The target is a DUF6930 domain-containing protein.

Target sequence: MTDDILRQKLKKMKKNKLEIALDLSYMHCGVTDDKYERPINPLLLLAVDVQADMIIDMHIMDIDENEVDAVLNFFIPFVMEHGRMKTVYARNPWIFAALSDICEFCGINLVGDELEGVDEILEDVMSMMR

Starting minibinder sequence: MSFEEVLEKYEERDNDLDVIVLFFLRRMFNKLKKNNPELAKEVEEVVEEAAEEGESAQELLRKASRVQYKARQ

Computed backbone of the complex, before any changes:
């Protein structure tokens, strides 16, 4: 199956010592755009290097975008390019749904965390938008 | 044009989605500038080139992240 081929490729990637926070959170700030009929609170995918305290990537999800697909669309290319991180810290159930099997297969620690540092970043951006 | 001039030009488009993306790009760049000025200069060059090509705010951030992250491995 294509999934088995993909999982084998991911497991062949080198392991590194990177630890990341990966979150899906709604932006409660009434975002407007021409493609929306009314303001929405979009879902934000945010990846942070917790050791360096640096933004790795972010993605504002479209209304019809699937949460699991969004997580995989970040995770799979990231591992293929940079190797298998040591740890992923997460809190959103969709991230565990998307990544639990892959992380177990690849020897990546997927760990529950409150992500207080992510909340601080989110508050800063939402305060800017208000 | 400088990094800040690029961001200001994109912000003048008054698009909420772009403003959010540019917030994260500015945060990344400001921290990088403090910690690794030479890498920040590489990021600035990549962002300026992408902006000249008319690429989206999201693509500016993505390219900046790839330059910054690869250099730290």
């Amino acid at each position: 199956m294509t999934d088995d081929i993909l999982r084998q490729k991911l497991k062949k990637m080198k392991k590194n010592k990177l630890e990341i926070a990966l979150d899906l959170s709604y932006m409660h700030c009434g975002v407007t755009d021409d493609k929306y009929e009314r303001p929405i609170n979009p879902l934000l995918l945010l990846a942070v290097d917790v050791q360096a305290d640096m933004i790795i990537d972010m993605h504002i999800m479209d209304i019809d975008e699937n949460e699991v697909d969004a997580v995989l669309n970040f995770f799979i290319p990231f591992v293929m390019e940079h190797g298998r991180m040591k740890t992923v810290y997460a809190r959103n159930p969709w991230i565990f749904a998307a990544l639990s099997d892959i992380c177990e297969f690849c020897g990546i620690n997927l760990v529950g965390d409150e992500l207080e540092g992510v909340d601080e970043i989110l508050e800063d951006v939402m305060s800017m938008m208000r | 044009m400088s990094f800040e001039e690029v961001l200001e030009k994109y912000e003048e488009r008054d698009n909420d989605l772009d403003v959010i993306v540019l917030f994260f790009l500015r945060r990344m760049f400001n921290k990088l500038k403090k910690n690794n000025p030479e890498l920040a200069k590489e990021v600035e060059e990549v962002v300026e080139e992408a902006a000249e090509e008319g690429e989206s705010a999201q693509e500016l951030l993505r390219k900046a992240s790839r330059v910054q992250y690869k250099a730290r491995q």

Every structure and outcome we look at is a computed prediction, untested by experiment.

## D16S and S65L

We begin with D16S and S65L. Binder D16 hydrogen-bonds to target T32 and rests against M129, while binder S65 hydrogen-bonds to the backbone of target I56. The variant ranks worse than the starting design, which remains the parent sequence.

The new serine bonds to target D33, and the leucine lies against target I55, D57 and M58. The binder also shifts, so the added packing may not repay the loss of the original hydrogen bonds.

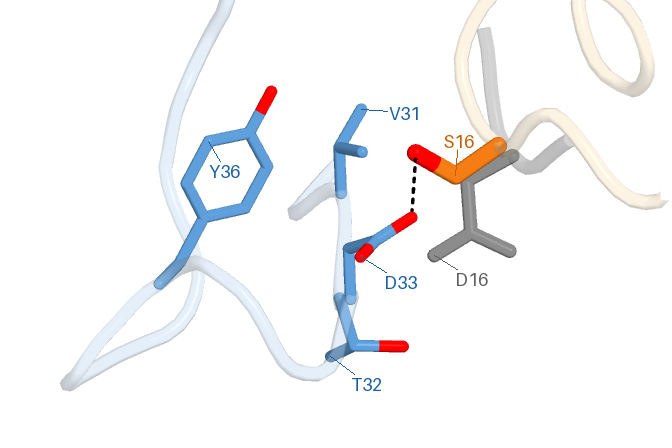
D16S near target V31, T32, D33 and Y36, with the old binder laid onto the new pose, the old side chain gray, the new one orange and target residues blue. These views use one predicted model apiece and draw its polar contacts as dashes; the discussion ignores those that don't recur across predictions.

## I20V and R27L

Next come I20V and R27L. The isoleucine sits among target M27, I60, V125 and M129, and the arginine touches target I121 and forms a salt bridge with D124. Predicted affinity is lower.

The shorter valine no longer reaches target V125 or M129, and the leucine meets the target helix but cannot pair with its charge. Either loss could be responsible.

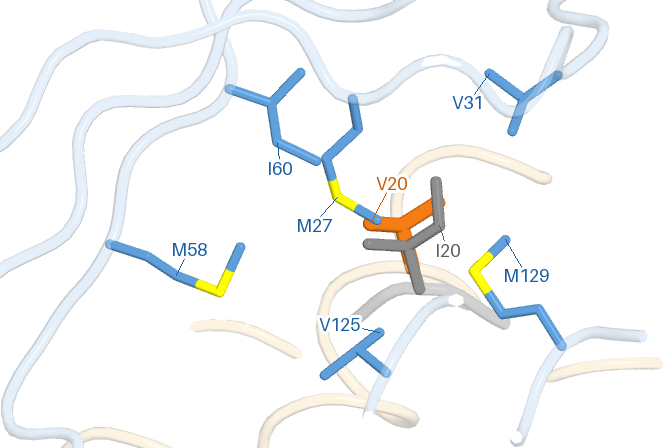
I20V among target M27, I60, V125 and M129.

## V21Y and Y69W

Now take V21Y and Y69W. Binder V21 touches target M58, and binder Y69 lies against target L18, F78 and H82. This variant scores above the parent sequence, and both substitutions carry forward.

The new tyrosine extends along the target strand from M58 to I60 and hydrogen-bonds to the I60 backbone. The tryptophan keeps its predecessor's neighbours and adds target D49 and I56. Larger rings plausibly cover these surfaces more fully, though we cannot divide the credit.

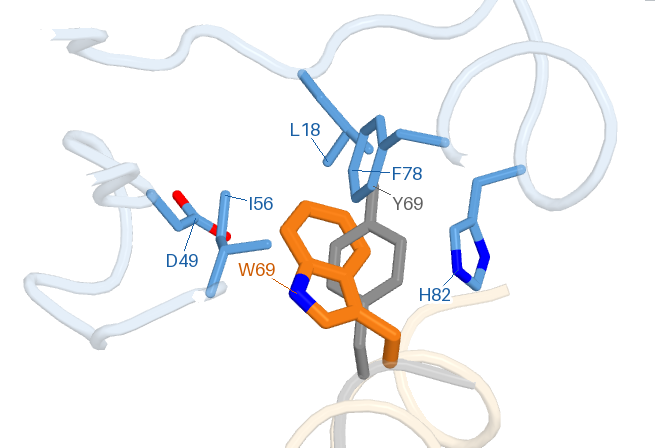
Y69W beside target L18, D49, I56, F78 and H82.

## D16P and L17I

D16P and L17I change adjacent positions. The aspartate bonds to target T32 and touches V31 and M129, and the leucine contacts target V31, D33 and I60. The variant ranks about level with the parent sequence, which is kept.

The proline retains only target V31, and the isoleucine only target I60. As the binder shifts, its F23 and F24 find extra hydrophobic contacts, which may offset those losses.

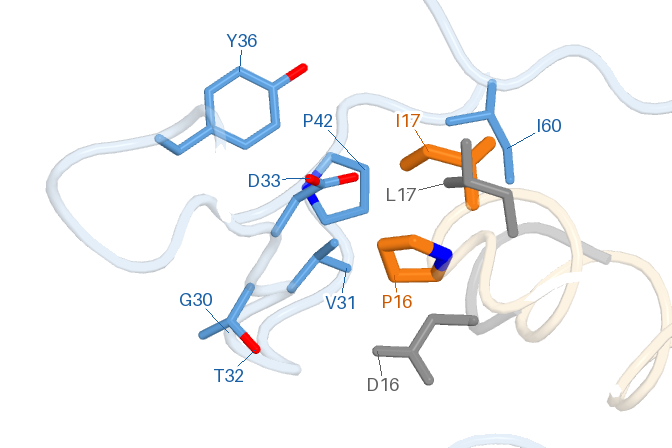
D16P and L17I near target V31, T32, D33 and I60.

## F23Y and L61F

What about F23Y with L61F? Binder F23 rests on target D124, V125 and M128, and binder L61 on target M58. The pair is expected to enhance affinity and joins the parent sequence.

Tyrosine preserves the ring's packing and adds a hydrogen bond to target D124, while the new phenylalanine spreads across target I55, D57 and M58. Elsewhere, binder W69 gains a bond to the backbone of target I56. Either substitution may help by building on an existing contact.

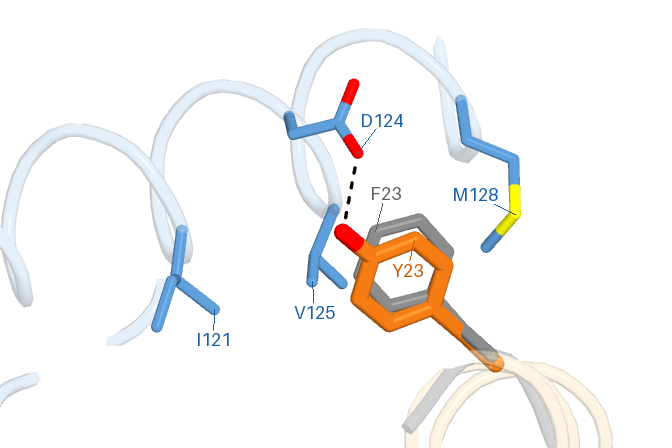
F23Y beside target I121, D124, V125 and M128.

## D16P and N35R

Here D16P is paired with N35R. The aspartate hydrogen-bonds to target T32, whereas the asparagine only grazes target A52 and M54. The result scores far below the parent sequence.

Proline gives up the bonds to target T32. Arginine reaches the backbone of target A52 and leans on M54, apparently without making up for that loss, and it may carry a cost of its own.

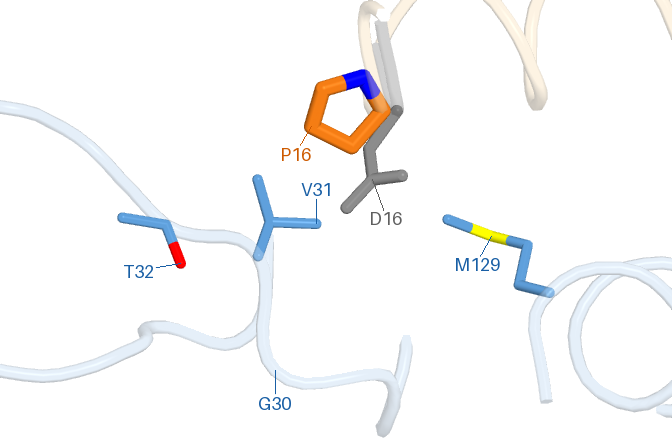
D16P near target G30, V31, T32 and M129.

## R27H and K63M

Consider R27H and K63M. Binder R27 now lies against target I55 and I121, and binder K63 has no lasting contact with the target. Predicted affinity is essentially unchanged, and neither substitution is adopted.

Histidine touches target I121, D124 and V125 and hydrogen-bonds to D124, while methionine stays out of the interface. The gain may be balanced by hydrogen bonds lost at binder N15 and D16.

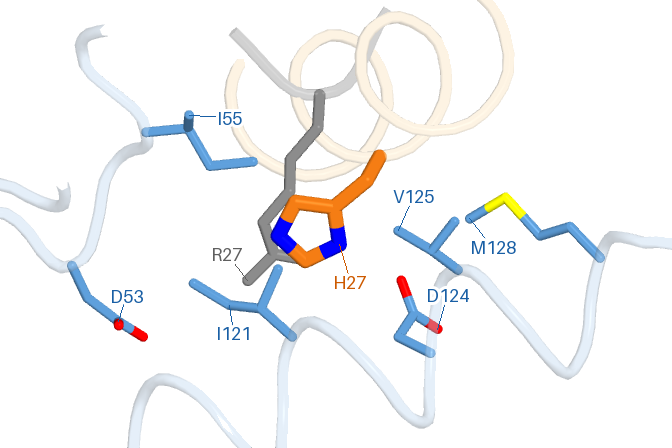
R27H among target I55, I121, D124 and V125.

## L17K and K70L

L17K replaces the leucine touching target V31, D33 and I60, and K70L replaces a lysine that just brushes target H82. Together they are expected to reduce affinity.

The new lysine keeps target I60 and forms a salt bridge with D62, while binder L70 finds no steady partner. Binder N15 also loses its bond to target D33. A salt bridge may be a poor exchange for a hold on that target loop.

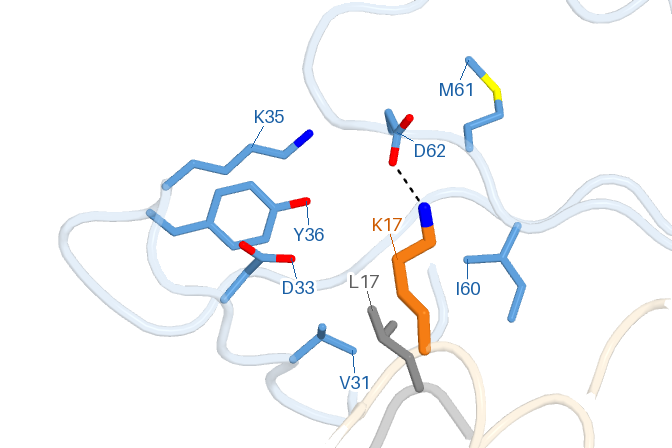
L17K near target V31, D33, I60 and D62.

## L17I and N35R

This variant combines L17I, at the leucine contacting target V31, D33 and I60, with N35R, at the asparagine skimming target A52 and M54. It ranks far worse than the parent sequence.

Isoleucine keeps only target D33, perhaps because branching close to the backbone fits poorly here. Arginine again bonds to the backbone of target A52, and binder Y23 loses its bond to target D124. Both substitutions could contribute to the drop.

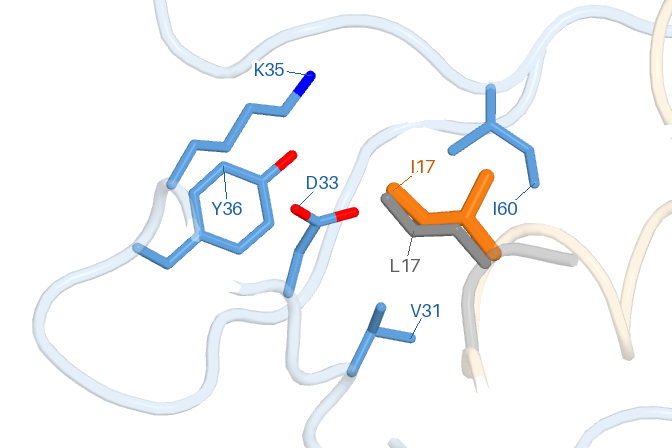
L17I near target V31, D33 and I60.

## N35R and Q68Y

Now N35R accompanies Q68Y. The asparagine hardly meets the target, but the glutamine touches target M54 and hydrogen-bonds to the backbone of I55 and I56. Predicted affinity comes out lower.

Tyrosine trades those backbone bonds for one to target D49 and packs against M54 and I56, while arginine bonds to target A52. Glutamine's amide, able to donate and accept through separate atoms, may suit the strand better, although the arginine could equally explain the result.

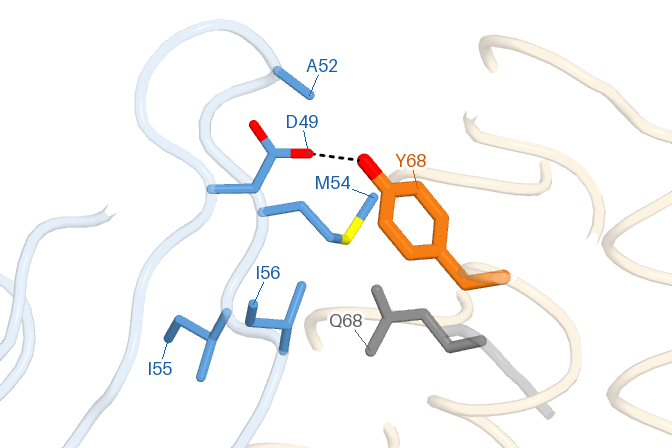
Q68Y beside target D49, M54, I55 and I56.

## K34R and N35R

K34R and N35R sit at the margin, where binder K34 makes no steady contact and binder N35 lightly touches target A52 and M54. This variant scores far below the parent sequence.

Binder R34 remains free, and R35 bonds to the backbone of target A52. Farther away, binder Y23 and R66 lose their polar links to target D124 and D57. Since every variant containing N35R falls, it is the likely liability, but its own contacts do not explain why.

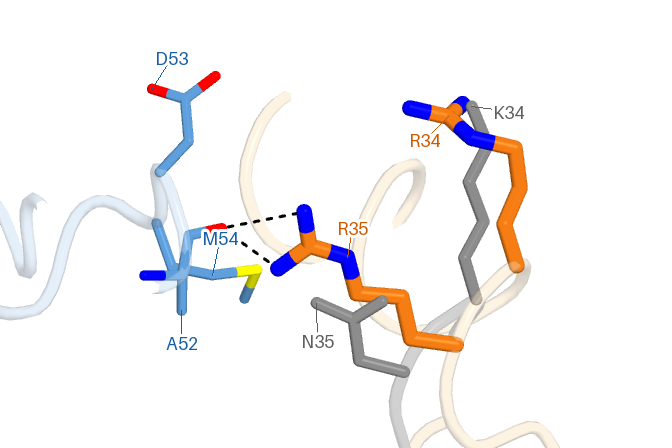
K34R and N35R near target A52, D53 and M54.

## R27H and R62K

We turn to R27H with R62K. Binder R27 contacts target I55 and I121, and binder R62 has no consistent partner. The ranking is about the same, so the parent sequence stays.

Histidine keeps both contacts, adds target V125 and bonds to D124, and lysine forms a salt bridge with target D57. Binder D16 and V19 meanwhile lose contact with target M129. Position 27 seems to tolerate histidine without a clear benefit.

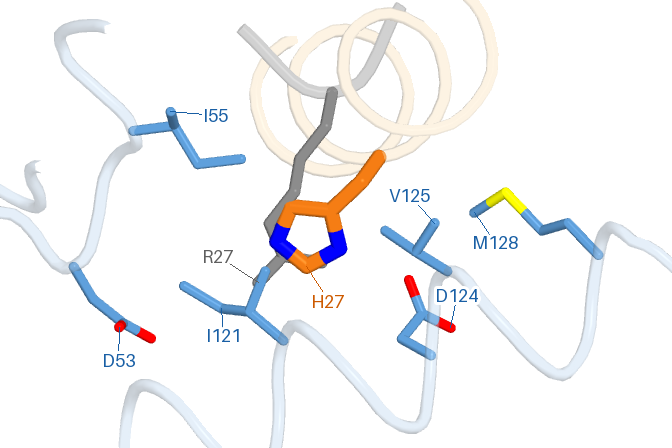
R27H beside target I55, I121, D124 and V125.

## D16P and L17I with Y23 and F61

D16P and L17I return, now in a parent sequence carrying Y23 and F61. As before, the aspartate bonds to target T32, and the leucine touches target V31, D33 and I60. In this setting the pair ranks worse.

Again proline keeps only target V31 and isoleucine only target I60. This time nothing is gained elsewhere, and binder Y23 loses its bond to target D124, which may be why the same substitutions fare differently.

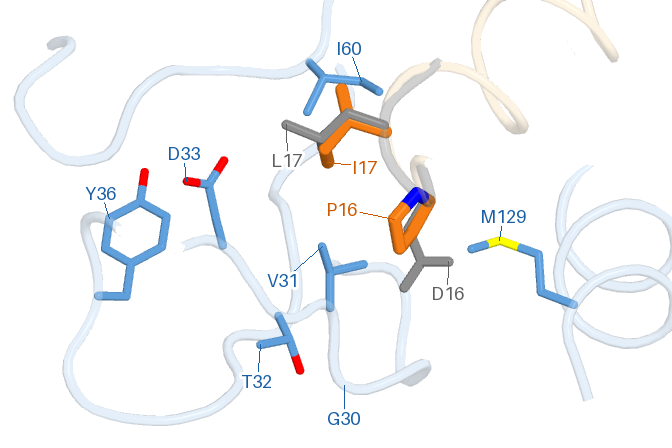
D16P and L17I near target V31, T32, D33, I60 and M129.

## L17K and Q73L

L17K comes with Q73L in this variant. The original leucine meets target V31, D33 and I60, and the terminal glutamine rests on target H82. The substitutions are expected to reduce affinity.

Lysine holds target V31 and I60 and pairs with D62, but loses D33. Binder L73 merely grazes target L18. Both L17K variants break the bond from binder N15 to target D33, suggesting that lysine unsettles this region, though losing target H82 may also matter.

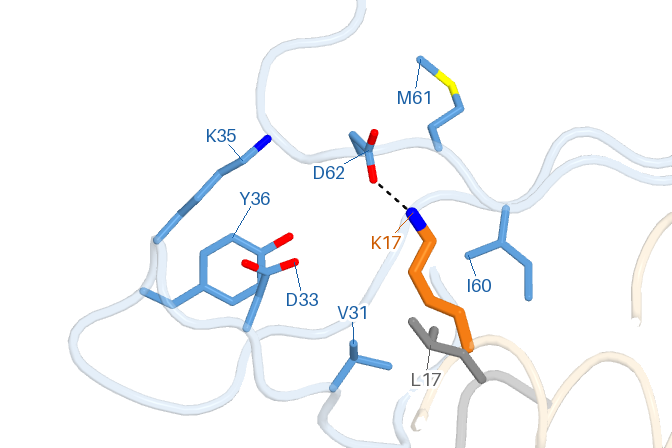
L17K beside target V31, D33, I60 and D62.

## D16N and S65I

D16N and S65I alter two hydrogen-bonding residues, the aspartate at target T32 and the serine at the backbone of target I56. The variant scores below the parent sequence.

Asparagine bonds to target T32 only backbone to backbone, and isoleucine touches target I56 without a hydrogen bond. As with D16S and S65L, the original polar side chains seem the better fit, but the two positions cannot be separated.

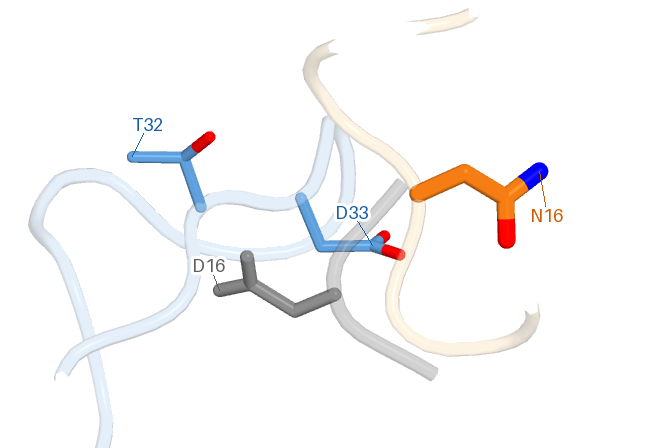
D16N near target T32 and D33, with the old binder laid onto the new pose.

## Y23F and W69F

Y23F and W69F put phenylalanine at two aromatic positions. The tyrosine hydrogen-bonds to target D124, and the tryptophan bonds to the backbone of target I56 while touching D57, F74, F78 and H82. Predicted affinity is lower than for the parent sequence.

Binder F23 keeps the tyrosine's packing, and binder F69 gains target L18 but loses D57 and F74. Neither ring can supply the former hydrogen bond, so the polar groups, or tryptophan's extra size, probably matter.

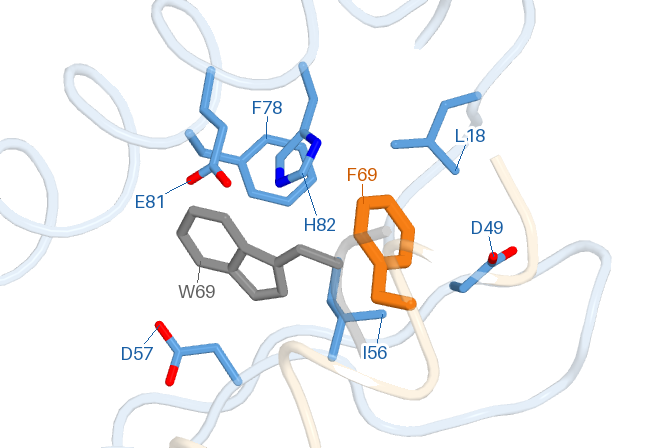
W69F among target L18, I56, D57, F78 and H82.

## Y23L and L32H

Y23L replaces the tyrosine lying on target D124, V125 and M128, and L32H replaces the leucine against target M54. This combination ranks worse.

Binder L23 packs against target V125, M128 and M129 with no bond to D124, the histidine has no steady contact, and the binder shifts. Losing the tyrosine or the hydrophobic contact with target M54 could each account for it.

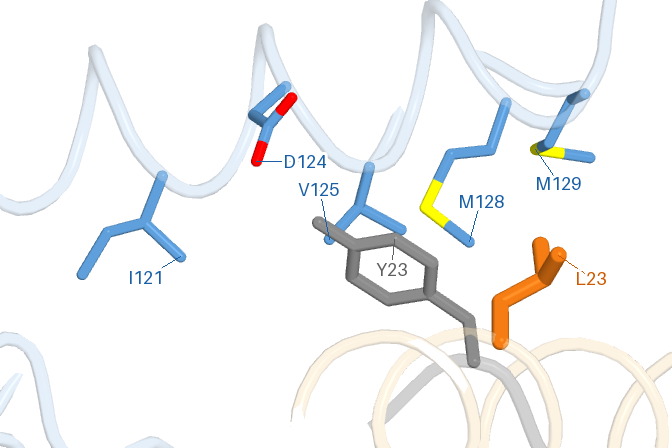
Y23L near target D124, V125, M128 and M129.

## What the target asks of a binder

The best design carries V21Y, F23Y, L61F and Y69W. It ranks better than the start, and its interface is predicted with confidence.

Final sequence: MSFEEVLEKYEERDNDLDVIYLYFLRRMFNKLKKNNPELAKEVEEVVEEAAEEGESAQELFRKASRVQWKARQ

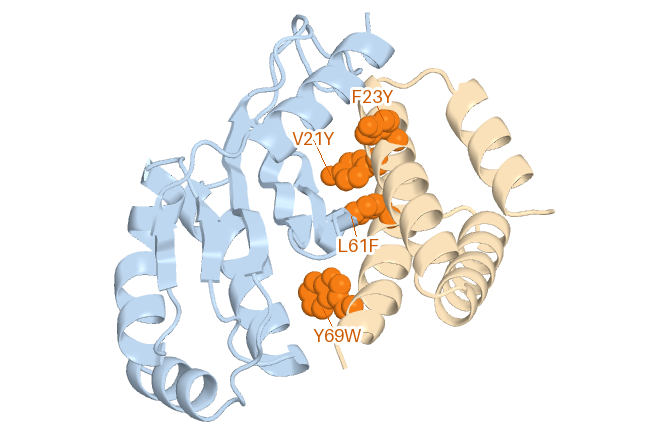
The final complex, with the target pale blue, the binder pale orange and side chains that differ from the start as orange spheres.

The predictions favor two binder helices presenting a hydrophobic core. Binder I20 and F24 cover target residues including M27, L44, I60 and V125, and binder F61 covers target I55 and M58. Around that core, they favor aromatic side chains that also hydrogen-bond: binder Y21 to the backbone of target I60, Y23 to target D124, and W69 to the backbone of target I56. These gains come in pairs, so individual contributions remain inferred.

They also favor keeping binder D16 and L17 against the target loop from V31 to D33, polar S65 and Q68 against the target's strand backbone, and hydrophobic L32 on target M54. Binder position 27 appears to accept arginine or histidine. On this evidence, avoid arginine at binder position 35 above all, and be wary of lysine at 17, smaller side chains at 20, 23 or 69, and trading an existing hydrogen bond for packing alone.